The binder in this run, an antibody Fv, covers a mostly helical surface of a SiaC family regulatory phosphoprotein domain-containing protein from Lishizhenia. Charged side chains mingle here with aromatic and aliphatic ones, and a short loop borders the site. None of the designs was made or tested, so every structure and binding effect is a prediction.

The target, possibly one domain of the full protein, is: MDNLFIQATAKSPAIELDSLTGNLKIKGRLIPEDSDKFWIPVQNWVENYAKQPAAKTSFVFDIEYMNITSSKYILNCLYALNEVFLKEQNIEVIWRFKEGDVDVKEIGEDFAFMVKIPFEFCPYSEVEFAMAM

The starting Fv is: VH: EVQLQESGPSLVKPSQTLSLTCSVTGDSVDFLQWSWIRKFPGNKLEYMGYIYYKGKTYYHPSLKSRISITRDTSKNQYYLQLNSVTTEDTATYYCARGAFAYWGQGTSVTVSS VL: DIVLTQSPATLSVTPGDSVSLSCRASQSVSNRLHWYQQKSHESPRLLIKYASRLVSGIPSRFSGSGSGTDFTLSINSVETEDFGMYFCQQDYGDPPTFGGGTKLEIK

The two are predicted to dock like this:
Amino acid sequence: MDNLFIQATAKSPAIELDSLTGNLKIKGRLIPEDSDKFWIPVQNWVENYAKQPAAKTSFVFDIEYMNITSSKYILNCLYALNEVFLKEQNIEVIWRFKEGDVDVKEIGEDFAFMVKIPFEFCPYSEVEFAMAM
Amino acid sequence: EVQLQESGPSLVKPSQTLSLTCSVTGDSVDFLQWSWIRKFPGNKLEYMGYIYYKGKTYYHPSLKSRISITRDTSKNQYYLQLNSVTTEDTATYYCARGAFAYWGQGTSVTVSS
Amino acid sequence: DIVLTQSPATLSVTPGDSVSLSCRASQSVSNRLHWYQQKSHESPRLLIKYASRLVSGIPSRFSGSGSGTDFTLSINSVETEDFGMYFCQQDYGDPPTFGGGTKLEIK
């Protein structure tokens, strides 16, 4: 199946879904204006991938912000992959979130409990530097 | 705003089928988990089951032989069907979204001849 | 099934008192223990999730603590609107289960 790559915008994440390697990544601000138009192709891709997955799958979520509608589509993707995990146990999720962002962390923890796929929770801190010199 | 509302009969005879509807506004029943929970006389709560992704269901093992949870995404509703009821099924029935923050008002059902 | 035992069954207090409600699980539920309030003729309202996380919109006088098998809901300076039933609920094991409840009533 073809890979799916979508460049990030200020409101929508980068999508990097590689069927050959099983390296799946969603990065950035998960607040697309037309959530159905943005997410349906992504969910469809993941559902099709789950029919013939790579030998190992690593799904990385590197989240700056996420709205409620986006989280629902992400959960559907995880449910699709959960079917593969129950049979082959070759899927993992890496949930990256900004240190102190309780809301994003909690969404990931809820998802981890709703599926059997193992999650790794990776807080990150951003180094800011002075722009005025 | 998410709102859930139960509807159905308040009285059902033993051995009949209890059928309840949950009408949902402010959210789509095609996403997340949509649950049925009941509260018996004496304040005991029991989680009955839920419907989720692609119409898949989870049922409490003690109810598995007689429970059915289904949905109609075009009406944004989901349903409980409980077969072969007895007086032990007398309870207040709630629909709830699986994030635990949204419950319906509850509907009282009495099973009596 | 994982049994949740709540104590006391009834707690009689005066507004302004601080109280603690106990929930003990028959086996570890990690932090998957949640607290609900239910007033007469109302549906349950989620207060605390994951043992200690206060739900948005719930007054800060409510707090939760514990992990594993022993959990506590605390109410600092009970207000008149706080009277009613309190239930703990676990979703670590299948099926999810509820405690028998604690009734908080005016003395």

Numbering runs sequentially along each chain. Binder residues carry VH or VL, and all others belong to the target. At the outset, VH lies against Lys72, Asn76 and Tyr79, with salt bridges to Lys72, Glu47 and Glu83. VL meets Phe113 and the acidic group of Glu106, Glu109 and Asp110. Each design is compared with the parent sequence, meaning the best found so far.

In the first design, VH Q33D lowers predicted binding. VH Gln33, in CDR-H1, hydrogen-bonds to Tyr79. Aspartate is shorter and charged, and may suit this spot less well, but the mutant has no reliable pose in which to check.

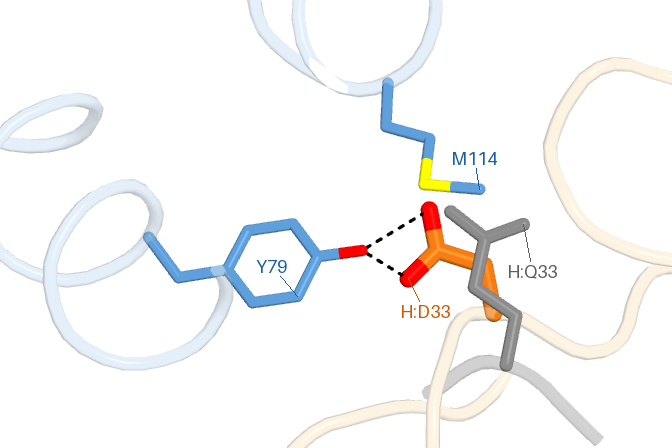
VH Q33D beside Tyr79 and Met114, with the old side chain in gray, the new one in orange and target residues in blue. Here and below, any dashes link polar atoms that lie close in one sampled model; the discussion ignores those that don't recur across predictions.

Modeling suggests that with VH Q33Y the Fv loses much of its affinity. Tyrosine can also form hydrogen bonds, but from the end of a large, rigid ring that may not fit where glutamine does. Again the complex cannot be placed with confidence.

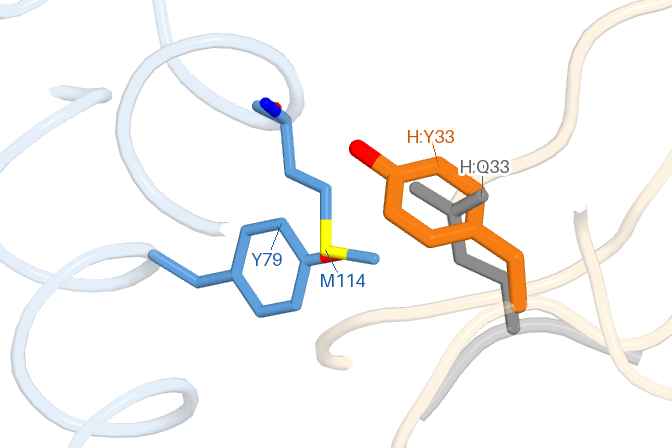
VH Q33Y laid onto the parent's pose, with Tyr79 and Met114.

Applied to the parent sequence, VL R32W strongly disfavors binding in the model. VL Arg32, in CDR-L1, rests against Phe113. An indole might seem a natural partner for that ring, yet no convincing pose emerges. The swap gives up both charge and flexibility, and either could matter.

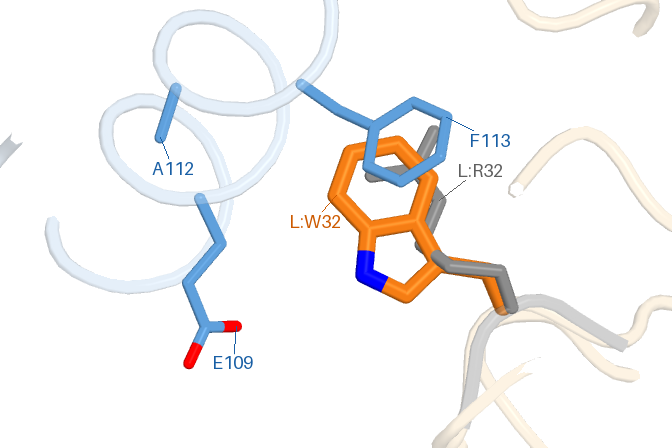
VL R32W laid onto the parent's pose, with Glu109, Ala112 and Phe113.

Here VL R53K lowers computed binding. VL Arg53, in CDR-L2, forms salt bridges with Glu106 and Glu109 while sitting close to the like charge of Lys105. Lysine keeps the charge, but its binding mode is uncertain. I would infer that the broad guanidinium group engages neighboring carboxylates better than a single amine does.

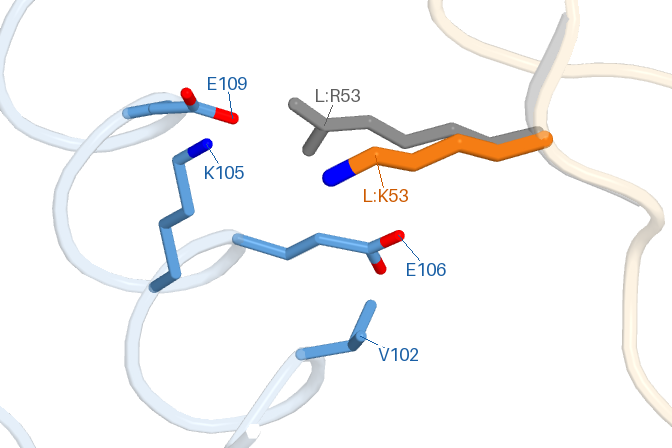
VL R53K laid onto the parent's pose, with Val102, Lys105, Glu106 and Glu109.

With VL R32Y, the Fv is predicted to lose a great deal of affinity. Like tryptophan, tyrosine gives no trustworthy pose in place of the arginine that leans on Phe113. Together they suggest that this position prefers a long, flexible, polar side chain to a ring.

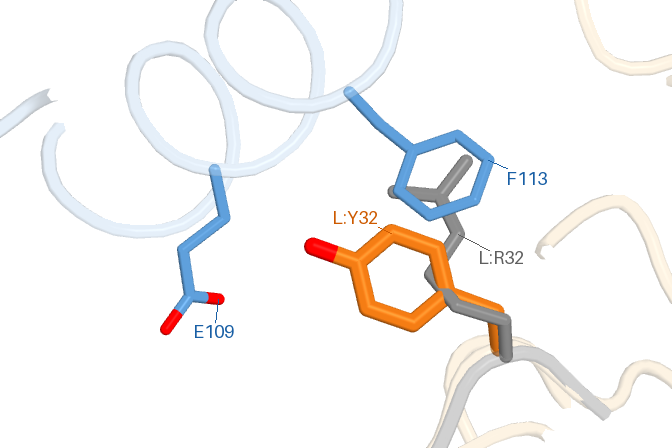
VL R32Y laid onto the parent's pose, with Glu109 and Phe113.

The mutation VH Q33V is expected to disfavor binding. Valine cannot make the side-chain hydrogen bond to Tyr79, and the pose is once more unresolved. Acidic, aromatic and branched replacements have all fared worse, so glutamine's combination of reach and neutral polarity may be what suits the site.

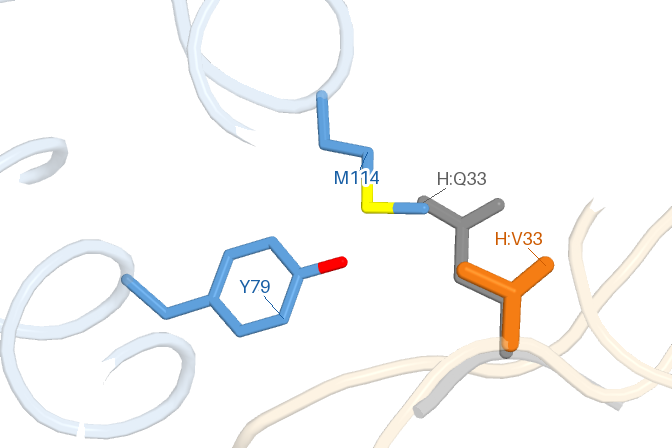
VH Q33V laid onto the parent's pose, with Tyr79 and Met114.

Here VH L32W raises predicted binding. The leucine in CDR-H1 packs only against Lys72, whereas tryptophan keeps that contact and extends to Leu75, Phe111 and Met114. The indole probably helps by covering a hydrophobic patch that leucine cannot reach. The light chain adjusts as well: VL Arg32 shifts from Phe113 to Lys116, and the framework residue VL Lys49 trades its salt bridge with Glu106 for one with Glu109. This design becomes the parent sequence.

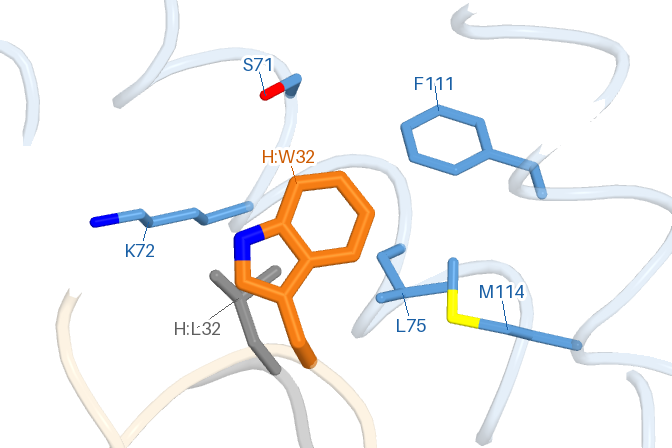
VH L32W with Ser71, Lys72, Leu75, Phe111 and Met114.

Modeling suggests that VH F31G and VH F100A together cost the Fv affinity. In the parent, VH Phe31 lies on Lys72 and Asn76, and VH Phe100, in CDR-H3, lies on Phe113. Neither small replacement keeps a steady contact, and VL Lys49 lets go of Glu109. Lost aromatic packing is the likely cause, though the share of each mutation is unknown.

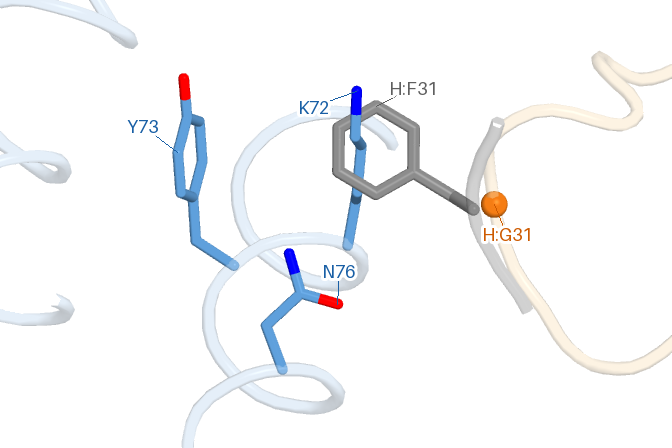
VH F31G with Lys72, Tyr73 and Asn76.

Applied to the parent sequence, VH Y52L strongly disfavors modeled binding. VH Tyr52, in CDR-H2, packs against Tyr79. Leucine is hydrophobic but lacks the flat ring and hydroxyl, and the mutant has no dependable pose. The aromatic pairing may be hard to replace with an aliphatic contact.

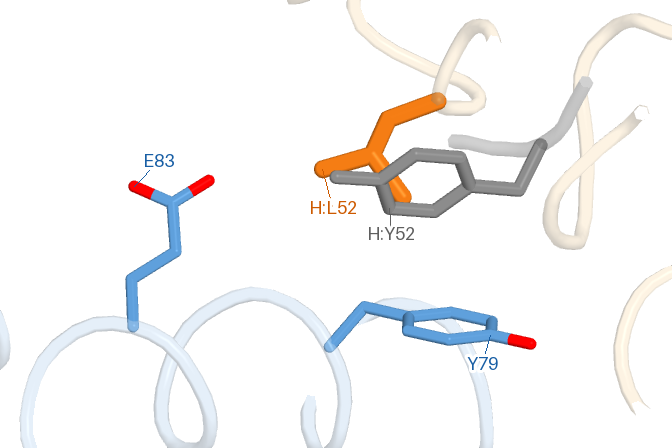
VH Y52L with Tyr79 and Glu83.

Here the pair VH D27W and VL S56L lowers predicted binding. In CDR-H1, the salt bridge from VH Asp27 to Lys72 gives way to tryptophan packing on Ile68. In CDR-L2, VL Ser56 only grazes Glu106, while leucine packs against both Val102 and Glu106. The added contacts bring no net benefit. Losing the salt bridge or setting a hydrocarbon against a carboxylate could be responsible, and this design cannot tell them apart.

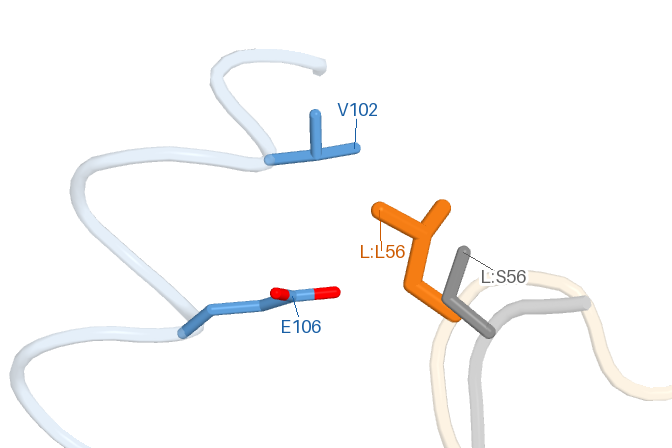
VL S56L with Val102 and Glu106.

Upon VH G55D and VH A99G, the Fv gains computed affinity. VH position 55, in CDR-H2, makes no lasting target contact as either glycine or aspartate. In CDR-H3, VH Ala99 packs on Asp110 and Phe113, while glycine merely brushes Phe113 and Met114. The hydrogen bond from VH Gln33 to Tyr79 also disappears, so that bond alone is unlikely to be why glutamine was preferred earlier. The contacts do not explain the gain, and neither mutation can be credited separately. Both pass into the parent sequence.

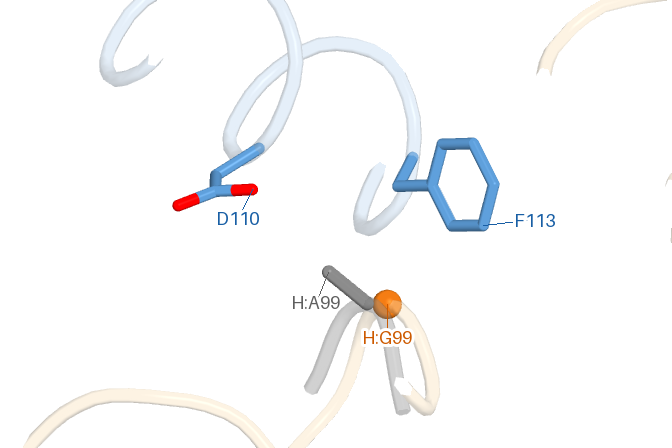
VH A99G with Asp110 and Phe113.

In this new background, VH G98L is predicted to disfavor binding. Leucine makes only the same glancing contact with Met114 as glycine, and the neighboring VH Arg97 loses its salt bridge to Asp110. The added side chain may disturb the shape of CDR-H3 without buying any useful packing.

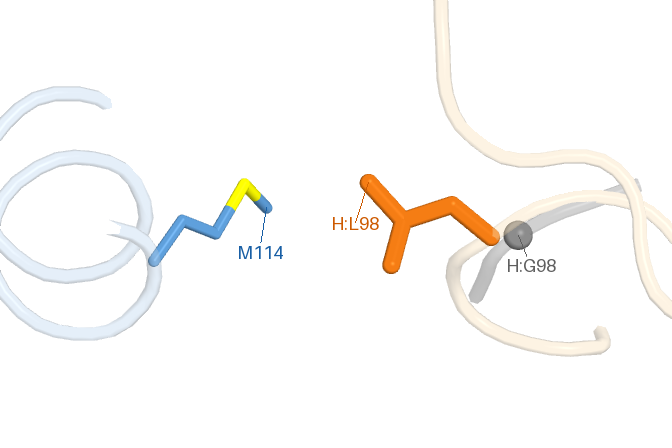
VH G98L with Met114, the parent laid onto the mutant's pose.

Here VH D27W, on its own, keeps predicted binding about steady. The salt bridge to Lys72 goes, but the indole packs on Ile68 and Lys72, apparently an even exchange. This points toward VL S56L as the liability in the earlier pair, although the parent has changed in between. The tryptophan is not carried forward.

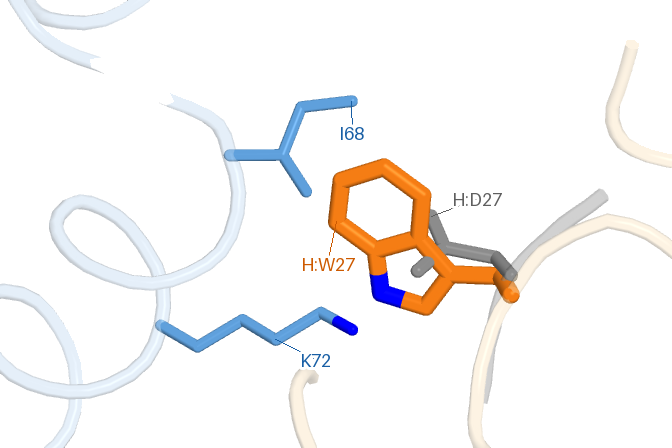
VH D27W with Ile68 and Lys72.

Modeling suggests that with VL D91V and VL D94A, both in CDR-L3, the Fv loses affinity. VL Asp91 makes a backbone hydrogen bond with Lys116, and valine gives this up while packing on Phe113. VL position 94 is only in marginal contact with Lys116, before and after. Elsewhere, VL Lys49 loses Glu109, although VH Tyr53 gains packing on Glu47 and VL Arg32 moves away from the like charge of Lys116. Stripping polar groups from beside a lysine may be the cost, but the two mutations are not separated.

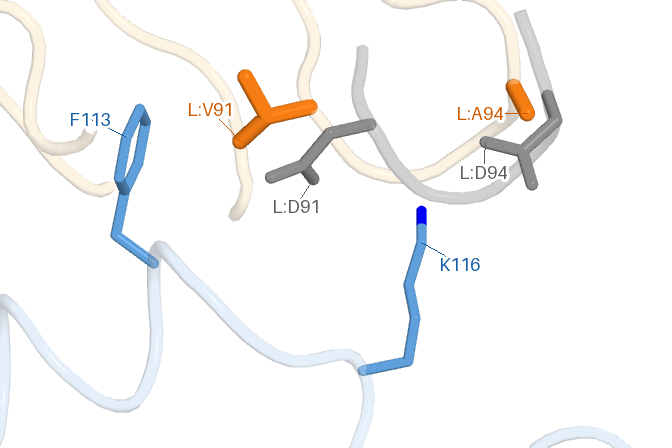
VL D91V and VL D94A with Phe113 and Lys116.

Applied to the parent sequence, VH F31Y is roughly binding-neutral in the model. Phenylalanine packs on Lys72 and Asn76, and tyrosine on Ile68 and Lys72. Either ring seems able to lie along the lysine, with no evident benefit from the hydroxyl, so the parent keeps phenylalanine.

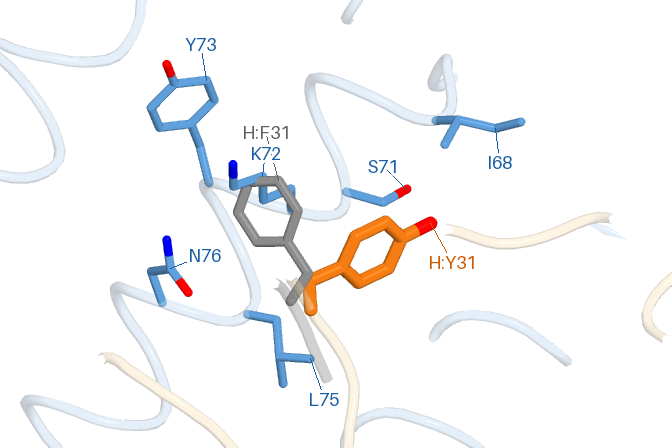
VH F31Y with Ile68, Ser71, Lys72, Tyr73, Leu75 and Asn76.

Here VL D91N raises predicted binding. Asparagine preserves the backbone hydrogen bond with Lys116, packs on Phe113 and adds a hydrogen bond to the Phe113 backbone. Its amide can donate to a carbonyl, as a charged aspartate cannot, which plausibly accounts for the gain. VL Tyr50 moves its packing and hydrogen bond from Ala112 to Glu109, and VL Arg32 no longer crowds the charge of Lys116. This mutation is kept.

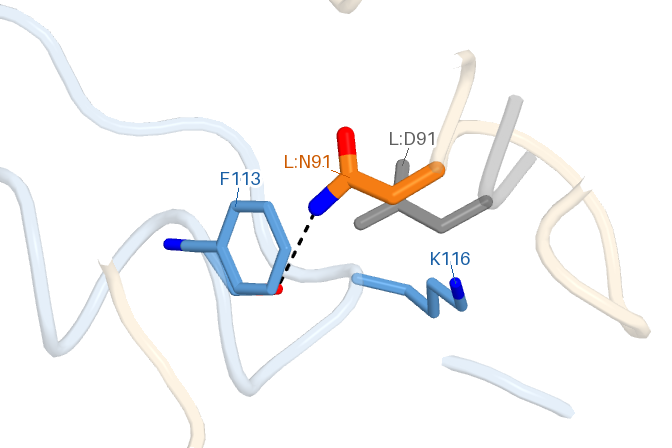
VL D91N with Phe113 and Lys116.

That design is the best of the run. It carries VH L32W, VH G55D, VH A99G and VL D91N, has a confidently modeled interface, and is predicted to bind far better than the starting Fv.

Its sequence is: VH: EVQLQESGPSLVKPSQTLSLTCSVTGDSVDFWQWSWIRKFPGNKLEYMGYIYYKDKTYYHPSLKSRISITRDTSKNQYYLQLNSVTTEDTATYYCARGGFAYWGQGTSVTVSS VL: DIVLTQSPATLSVTPGDSVSLSCRASQSVSNRLHWYQQKSHESPRLLIKYASRLVSGIPSRFSGSGSGTDFTLSINSVETEDFGMYFCQQNYGDPPTFGGGTKLEIK

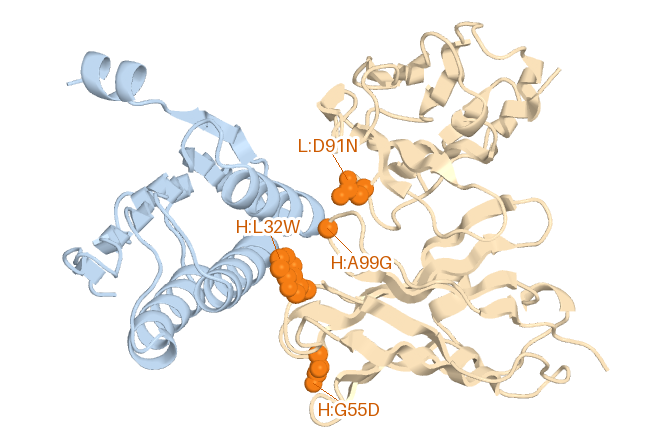
The final complex, with the target in pale blue, the Fv in pale orange and the side chains that differ from the start as orange spheres.

The predictions favor a binder that lays aromatic side chains on this target's helices and surrounds them with well-matched polar groups. VH position 32 does better with tryptophan, which covers Leu75, Phe111 and Met114. VH position 31 accepts phenylalanine or tyrosine against Lys72, VH Tyr52 and VH Tyr53 lie on Tyr79, and VH Phe100 lies on Phe113. Glutamine, which ends up against Met114, is preferred to every alternative tried at VH position 33.

The acidic residues are met by positive charges: VH Lys54 at Glu47, VH Lys56 at Glu83, VH Arg97 at Asp110, and VL Lys49 and VL Arg53 at Glu109. Of these, only VL position 53 is probed directly, and arginine is favored over lysine. The stretch from Ala112 to Lys116 appears to want hydrogen-bond donors for its backbone, supplied by VL Arg32, VL Tyr50 and VL Asn91, while VL Asp94 pairs with Lys116.

The models argue against rings at VL position 32, leucine at VH position 52 or 98, and removing the rings at VH positions 31 and 100 together. More tentatively, they discourage nonpolar residues at VL position 56 or at VL positions 91 and 94 together. Added bulk is favored where it reaches the hydrophobic patch, and brings no predicted gain at the other positions tried.